A leucine on a loop of the target sits amid side chains from the antibody's heavy chain. The target is a PH domain-containing protein from Cytophagales, possibly just one domain of it, and the binder is an antibody Fv.

Target: MEKRWVDKIYTFLVDAEGQPVSKKFDLDKNVKVVHGIVMSSDKPNLLFYRGSQRIELSGEELYPEDFESKMFMSGLAVPPDQKYKSLGNGVVAGNGELKIQFKDTHNPNAAFSAYKVIIGLLCEMK

Starting design: VH: EVQLQQPGPVLVKPGASVRMSCKASGYTLTDHYMNWVKQSHGKSLEWIGIIDTITDETKYNQKFKGKATLTVDTSSSTAYMELNSLTSEDSAVYYCTRSLLVHFLFSSLDYWGQGTSVTVSS VL: DVVLTQTPLSLPVNIGDQASISCKSTKSVVSRTGKNGLDWYLQKPGQSPQLLIYLASNRYSGVPDRFSGSGSGTDFTLKISRVEAEDLGVYYCFQTYYIPTFGSGTKLEIK

A model of the two together, with the target as the first chain:
């Protein structure tokens, strides 16, 4: 039986230097399993050098505080289906939440300006 | 208001190298990746490669590995491409063009320089 | 490498005609979530290319609604419902799913 795959996209703005950002997003009730995660930005250099976060998915801490956002950013010319970082066997959605505790940190290689953080989840639908 | 300024035509001898510039204005160079594209004499376009304008990470079309080298100078808001060991087959117009994130997994080429014509002749 | 073959190579038209340009890919450029990494560009005489359509069917900002893109996977079409003089030039498809490649080009010209 063919799995039905959907990108689920979540965004938030970082509009103040160094301010922590805490976000919770309800997962779509039709999501069965989350298989992958990727991060991007309208200003990739700012996310790459300045971003870190704690990520919790459906009550499970996937990545602890200060996990660098760059670890979820794909290299140049990577095919779209290969851009997601695998969550191994996947995380059962269970009507849960995506929780992000994001931190912008000063970096001399990327002077602050407001940037959008984009989180993509590769979802298997019911 | 976004502009990518490239130099005018260049005549070079076989075996030489050429480095051409792409000066960005109207936006912050480091907000976008930069691409380079070759167009041989009224023919199709060939993607040469891309550079992350902050980390200097590059990816090349295999055809241009060893031929083209992409660099950036963020202090002058300028991207560069160097072509080495020039032959008549390198005679073409070379464009710089920036990436625009059109979907979080996909980018398109939204602004293009006017191109630099390179002519390789003996 | 992914080869994009456009037909026709030359498309003579009268102003006001409908135009249709095909782009066929040797490999599928659709992601498993249904997004097509395929763009359309126009290069007017003496100018640099300009983006018209992204993700197979989305018009870029400022592009007139007489331009439309369709297709998925390996077969794509660009249509111009009523050709204007400013539409003349060479049209290229471009895929970004793999190492990026351009199509062979289609020259839209007056009969």
């Amino acid at each position: 039986m063919e799995k039905r795959w959907v990108d689920k996209i979540y965004t938030f703005l970082v509009d103040a230097e160094g301010q922590p950002v805490s976000k919770k997003f309800d997962l779509d009730k039709n999501v069965k399993v989350v298989h992958g995660i990727v991060m991007s930005s309208d200003k990739p250099n700012l996310l790459f050098y300045r971003g870190s976060q704690r990520i919790e998915l459906s009550g499970e801490e996937l990545y602890p505080e200060d996990f660098e956002s760059k670890m979820f950013m794909s290299g140049l010319a990577v095919p779209p289906d290969q851009k997601y970082k695998s969550l191994g066997n996947g995380v059962v959605a269970g009507n849960g939440e995506l929780k992000i505790q994001f931190k912008d940190t000063h970096n001399p290689n990327a002077a602050f300006s407001a940037y959008k953080v984009i989180i993509g989840l590769l979802c298997e639908m019911k | 208001e976004v502009q990518l300024q490239q130099p005018g035509p260049v005549l070079v001898k076989p075996g030489a190298s050429v480095r051409m510039s792409c000066k960005a204005s109207g936006y912050t160079l480091t907000d976008h990746y930069m691409n380079w594209v070759k167009q041989s004499h009224g023919k199709s376009l060939e993607w040469i490669g891309i550079i992350d304008t902050i980390t200097d990470e590059t990816k090349y079309n295999q055809k241009f590995k060893g031929k083209a080298t992409l660099t950036v100078d963020t202090s002058s808001s300028t991207a560069y491409m160097e072509l080495n060991s020039l032959t008549s087959e390198d005679s073409a117009v070379y464009y710089c063009t920036r990436s625009l994130l059109v979907h979080f997994l996909f980018s398109s080429l939204d602004y293009w320089g006017q191109g630099t014509s390179v002519t390789v002749s003996s | 490498d992914v080869v994009l073959t456009q037909t026709p190579l030359s498309l003579p038209v009268n102003i006001g005609d409908q135009a249709s340009i095909s782009c066929k890919s040797t490999k599928s450029v659709v992601s498993r979530t249904g997004k097509n990494g395929l763009d359309w560009y126009l290069q007017k005489p003496g100018q640099s290319p300009q983006l018209l359509i992204y993700l197979a069917s989305n018009r870029y900002s400022g592009v007139p609604d007489r331009f439309s893109g369709s297709g998925s996977g390996t077969d794509f079409t660009l249509k111009i419902s009523r050709v204007e003089a400013e539409d003349l030039g060479v049209y290229y498809c471009f895929q970004t799913y793999y190492i990026p490649t351009f199509g062979s080009g289609t020259k839209l010209e007056i009969k």

All structures, and all verdicts on whether binding rises, falls or holds, are computed rather than measured. Numbering is sequential along each chain. Antibody residues are marked heavy-chain or light-chain, and their contact partners, such as that leucine, Leu76, belong to the target.

## Variant 1

Is the light-chain Tyr97Phe variant predicted to bind more strongly or weakly than the running best, the starting design?

Result: Neither, about on par. This CDR-L3 ring keeps Pro80 but loses Pro79 and its hydrogen bond to Asp81, so the hydroxyl seems dispensable. The edit is set aside.

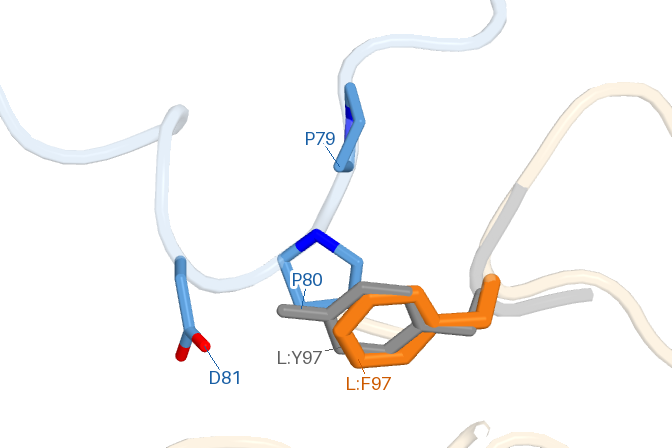
Light-chain Tyr97Phe near Pro79, Pro80 and Asp81, with the old side chain gray, the new orange and target residues blue. Throughout, dashed lines are the polar contacts of just the one model drawn; some don't hold up in repeat predictions, and the text doesn't count them.

## Variant 2

Would ordering heavy-chain Leu101Phe give a better predicted binder?

Result: No, a worse one. In CDR-H3, leucine grazes Ser40, Ser41 and Ile118. Phenylalanine instead rests against Pro44, while light-chain Tyr97 loses Pro79. The ring may be too bulky here.

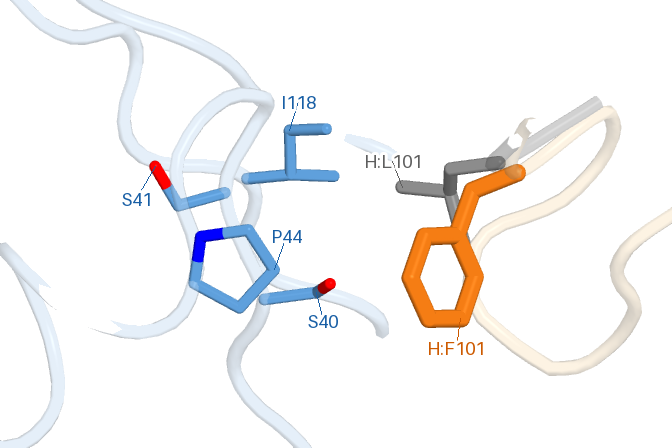
Heavy-chain Leu101Phe near Ser40, Ser41, Pro44 and Ile118.

## Variant 3

Would heavy-chain Tyr33Pro be preferred over the running best for engaging the target?

Result: Yes, it is predicted to bind better and becomes the running best. Both residues touch Leu76, so contacts do not explain the gain. Proline may stiffen CDR-H1 in a useful shape.

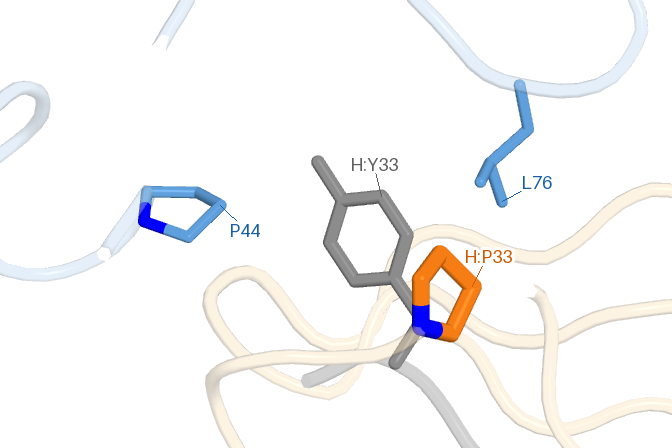
Heavy-chain Tyr33Pro near Pro44 and Leu76.

## Variant 4

Do heavy-chain Asp52Asn and Phe104Gly make this a better or worse binder?

Result: A far worse one, by prediction. In CDR-H2, asparagine keeps aspartate's Leu76 contact. In CDR-H3, phenylalanine covers Ile9, Val38, Tyr84, Ile118 and Gly120, whereas glycine only skims the surface. Uncovering this hydrophobic patch is the likelier cause, though neither edit is tested alone.

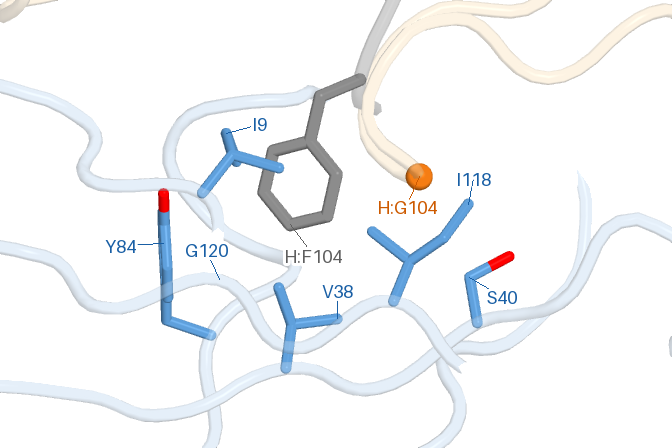
Heavy-chain Phe104Gly near Ile9, Val38, Tyr84 and Ile118.

## Variant 5

Are heavy-chain Leu101Phe and light-chain Ile99Val likely to strengthen binding?

Result: No, they are predicted to weaken it. Phenylalanine trades a faint Ser40 contact for a faint one with Pro44, and the shorter valine loses isoleucine's slight reach to Ala77. This echoes the earlier setback with phenylalanine alone.

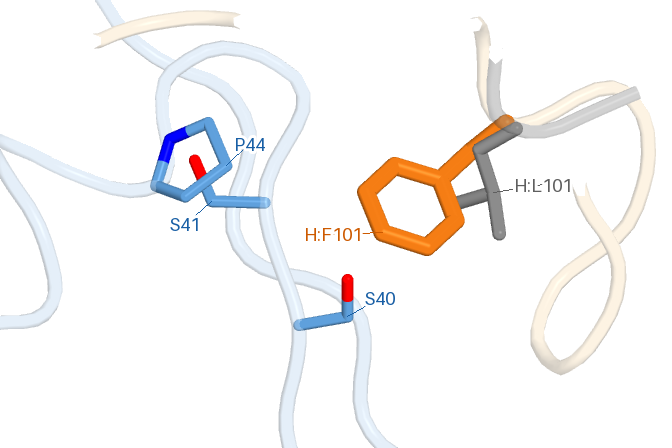
Heavy-chain Leu101Phe near Ser40, Ser41 and Pro44.

## Variant 6

Is the variant with heavy-chain Leu105Met and Phe106Ile stronger or weaker than the running best?

Result: Far weaker, as modelled. Methionine keeps Lys83 and Tyr84 and gains Pro80, but loses Val38 and the backbone hydrogen bond to Lys83. Isoleucine still meets Pro80. Either new shape could unsettle CDR-H3.

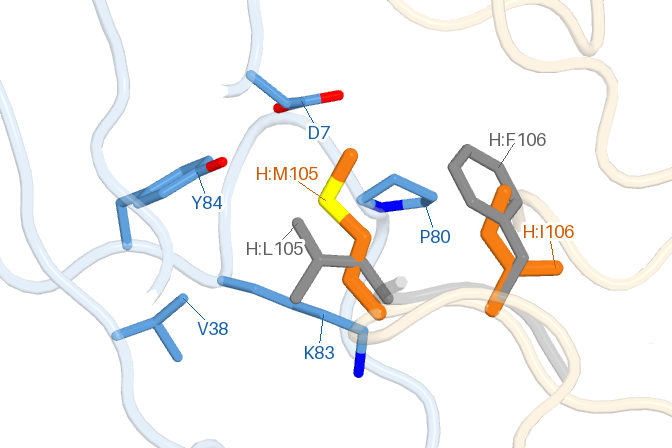
Heavy-chain Leu105Met and Phe106Ile near Val38, Pro80, Lys83 and Tyr84.

## Variant 7

Would ordering heavy-chain Phe106Leu with light-chain Arg32Tyr give a better binder?

Result: No, a far worse one is predicted. Leucine keeps Pro80. In CDR-L1, tyrosine retains Trp5 and its own backbone bond to Asp81, but lacks arginine's salt bridge, side-chain bond to the Asp81 backbone and Leu122 contact. Those losses may matter, as may removing the heavy-chain ring.

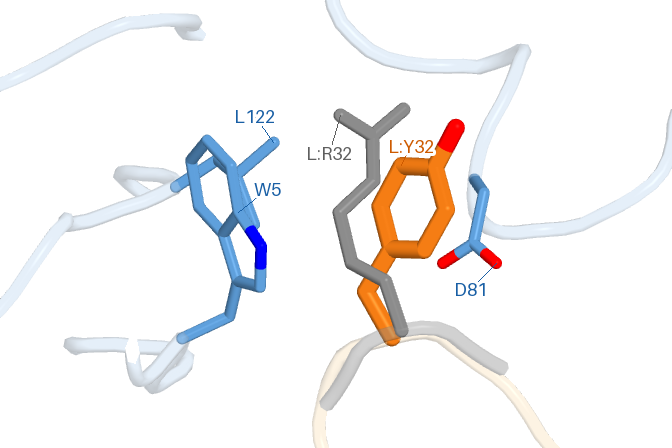
Light-chain Arg32Tyr near Trp5, Asp81 and Leu122.

## Variant 8

Would the variant with heavy-chain Asp31Asn and His103Leu be preferred for engaging the target?

Result: Yes, it is predicted to bind better, and both edits carry forward. Aspartate only brushes the stretch from Asp42 to Asn45, whereas asparagine settles against Lys43 and Pro44, perhaps because it carries no negative charge near Asp42. Neither residue at heavy-chain 103 makes steady contact, though an indirect contribution is possible.

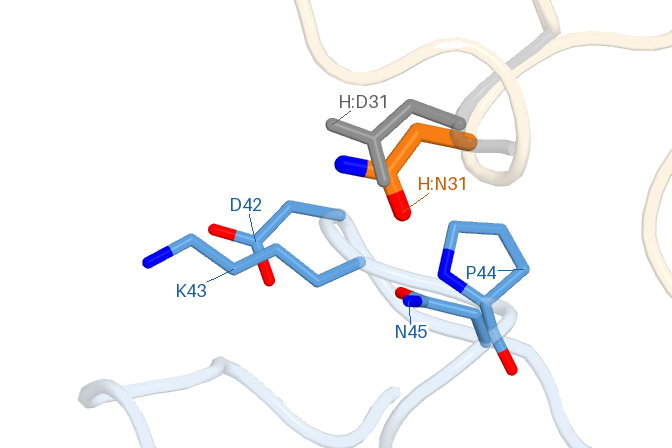
Heavy-chain Asp31Asn near Asp42, Lys43, Pro44 and Asn45.

## Variant 9

Does heavy-chain Asn31Leu make this a better or worse binder?

Result: A far worse one, computationally. Leucine keeps Lys43 but loses Pro44, and heavy-chain Leu105 loses its backbone bond to Lys83. This largely polar stretch probably suits a hydrophobic side chain poorly.

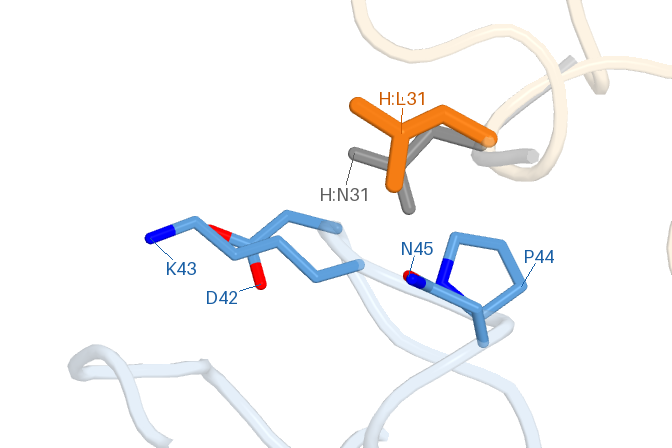
Heavy-chain Asn31Leu near Asp42, Lys43, Pro44 and Asn45.

## Variant 10

Is heavy-chain Ile54Tyr likely to strengthen binding?

Result: No, the prediction is neutral, so isoleucine stays. Both CDR-H2 residues cover Pro44, Asn45 and Phe48. Tyrosine exchanges packing against Tyr49 for a backbone hydrogen bond to it, while heavy-chain Asn31 loses Pro44. These shifts may cancel.

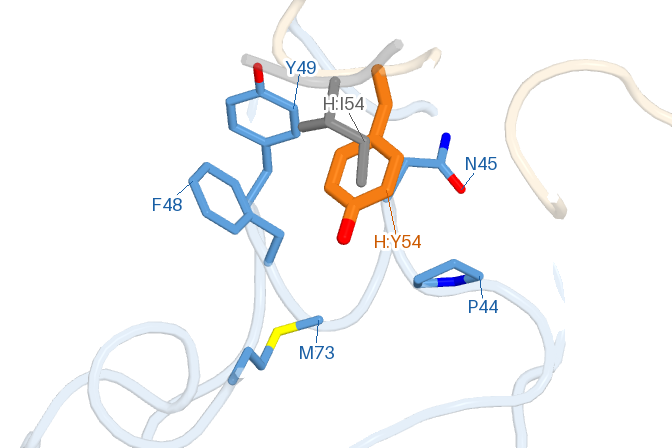
Heavy-chain Ile54Tyr near Pro44, Asn45, Phe48 and Tyr49.

## Variant 11

Is the variant with heavy-chain Asp52Glu and light-chain Lys35Glu stronger or weaker than the running best?

Result: Far weaker, by prediction. The longer heavy-chain acid still touches Leu76. In CDR-L1, lysine's salt bridge with Asp7 gives way to neighbouring negative charges. Repulsion is a plausible cause, although the edits are not separated.

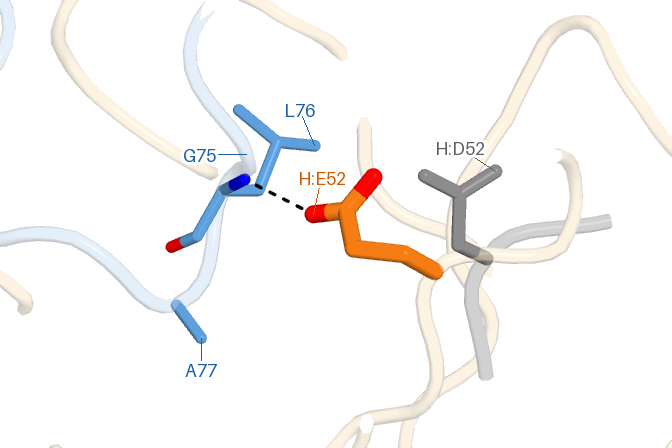
Heavy-chain Asp52Glu near Gly75, Leu76 and Ala77.

## Variant 12

Would ordering heavy-chain Asn31His with Ser107Tyr give a better binder?

Result: Yes, a better one is predicted, and it becomes the running best. Histidine keeps Lys43 and Pro44 and adds a hydrogen bond to Asn45. Tyrosine reaches Leu76, where serine had no steady contact, and heavy-chain Glu57 gains bonds to the backbone of Leu76 and Ala77. Together these apparently outweigh heavy-chain Leu105 losing Tyr84 and its Lys83 bond.

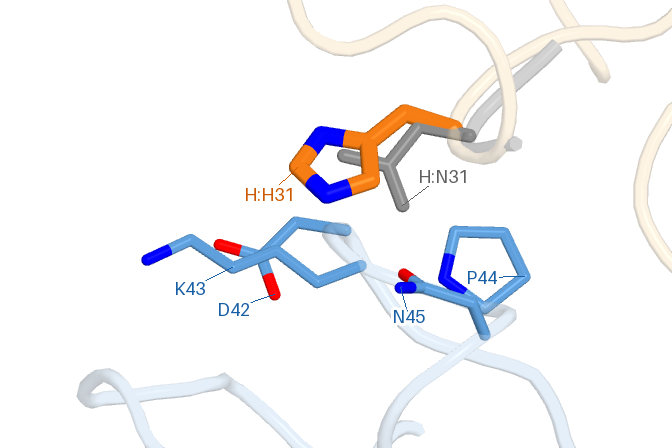
Heavy-chain Asn31His near Asp42, Lys43, Pro44 and Asn45.

## Variant 13

Would light-chain Arg32Gln be preferred for engaging the target?

Result: No, neither is predicted to bind better, so arginine stays. Glutamine trades Trp5 for Leu122 and preserves the hydrogen bonds with Asp81. Arginine has no salt bridge in this running best, and hydrogen bonding seems to matter more than charge.

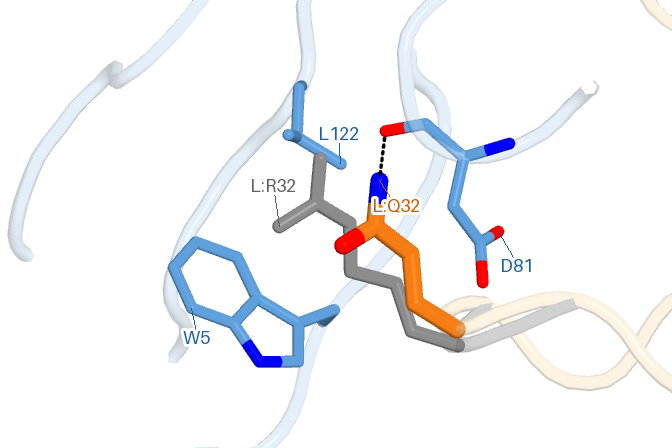
Light-chain Arg32Gln near Trp5, Asp81 and Leu122.

## Variant 14

Do heavy-chain Thr30Ser and light-chain Tyr97Phe make this a better or worse binder?

Result: Neither; predicted binding stays comparable, and both edits are set aside. Serine keeps a hydroxyl and the hydrogen bond to Asn45. Phenylalanine again retains Pro80 while dropping the Asp81 bond.

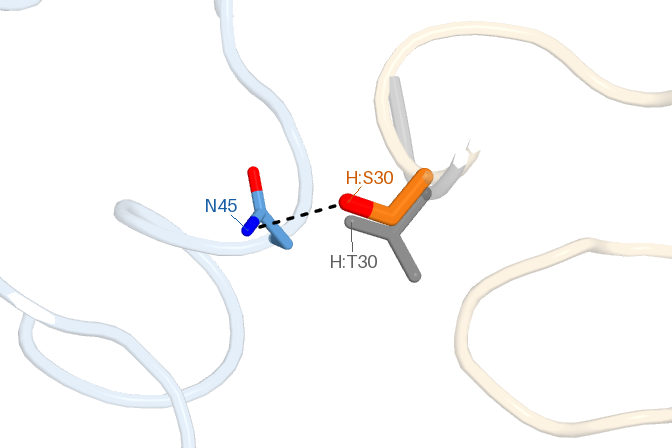
Heavy-chain Thr30Ser near Asn45.

## Variant 15

Are light-chain Arg32Gln and Thr33Lys likely to strengthen binding?

Result: No, they are expected to weaken it. Lysine touches Trp5 and Leu122 but loses threonine's Val6 contact and Asp7 hydrogen bond. Glutamine loses Trp5 and the bond to Asp81's backbone, and the salt bridge from light-chain Lys35 disappears. Since glutamine alone is neutral, the long lysine, or the pairing, is probably responsible.

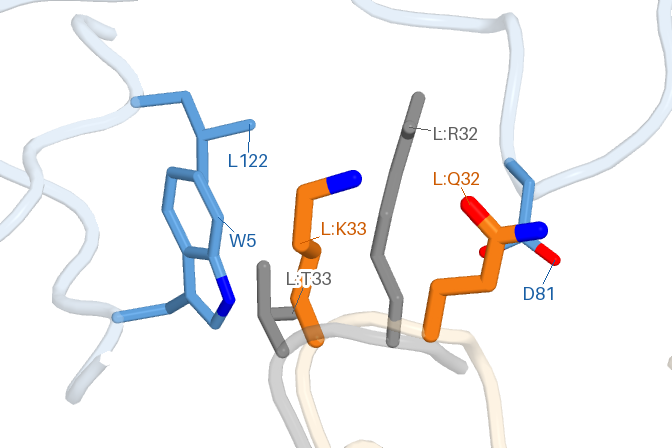
Light-chain Thr33Lys and Arg32Gln near Trp5, Asp81 and Leu122, with the old binder laid onto the new pose.

## Variant 16

Is the variant with light-chain Ser31Arg and Tyr97His stronger or weaker than the running best?

Result: Weaker, as modelled. Serine hardly reaches Asp81, whereas arginine forms salt bridges with Asp7 and Asp81. Histidine keeps Pro80 and loses the Asp81 bond, as the tolerated phenylalanine does, so the contacts leave the decline unexplained.

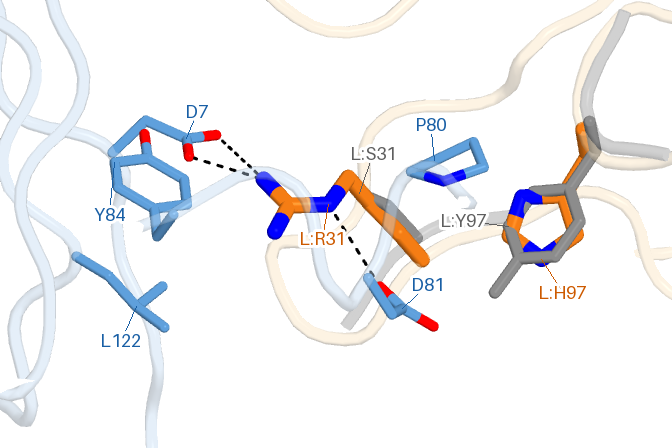
Light-chain Ser31Arg and Tyr97His near Asp7, Pro80 and Asp81.

## The design and its target

The overall best is variant 12, carrying heavy-chain Asp31His, Tyr33Pro, His103Leu and Ser107Tyr. It is predicted to bind far better than the starting design, with a confidently modelled interface.

Final design: VH: EVQLQQPGPVLVKPGASVRMSCKASGYTLTHHPMNWVKQSHGKSLEWIGIIDTITDETKYNQKFKGKATLTVDTSSSTAYMELNSLTSEDSAVYYCTRSLLVLFLFYSLDYWGQGTSVTVSS VL: DVVLTQTPLSLPVNIGDQASISCKSTKSVVSRTGKNGLDWYLQKPGQSPQLLIYLASNRYSGVPDRFSGSGSGTDFTLKISRVEAEDLGVYYCFQTYYIPTFGSGTKLEIK

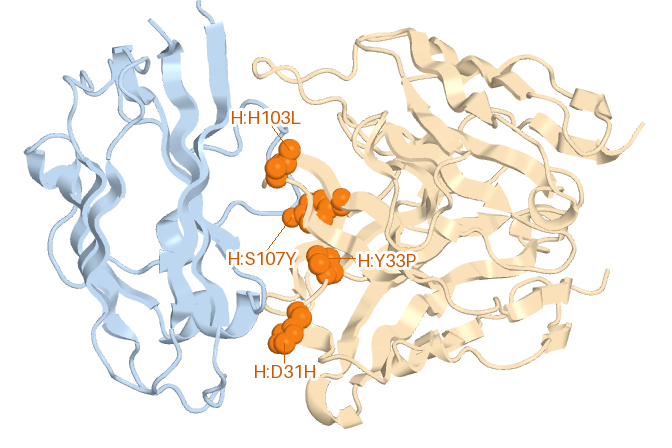
The final complex, target pale blue and binder pale orange, with side chains that differ from the start as orange spheres.

On the heavy chain, the predictions favor Phe104 over the hydrophobic strand patch, with Leu105 and Phe106 beside Pro80. They favor surrounding Leu76 with Pro33, Ile50, Asp52 and Tyr107, while Glu57 bonds to the target's backbone. Near Asn45, they favor a hydroxyl at position 30, a polar residue such as histidine at 31, and isoleucine or tyrosine at 54.

On the light chain, they favor arginine or glutamine at 32 for Asp81, Thr33 and Lys35 for Asp7, and tyrosine or phenylalanine at 97 for Pro80.

They disfavor leucine at heavy-chain 31 and phenylalanine at heavy-chain 101. On evidence from paired edits, they also argue against stripping the heavy-chain rings at 104 and 106, placing an acid beside Asp7, or putting lysine at light-chain 33. Extra salt bridges do not guarantee better predicted binding.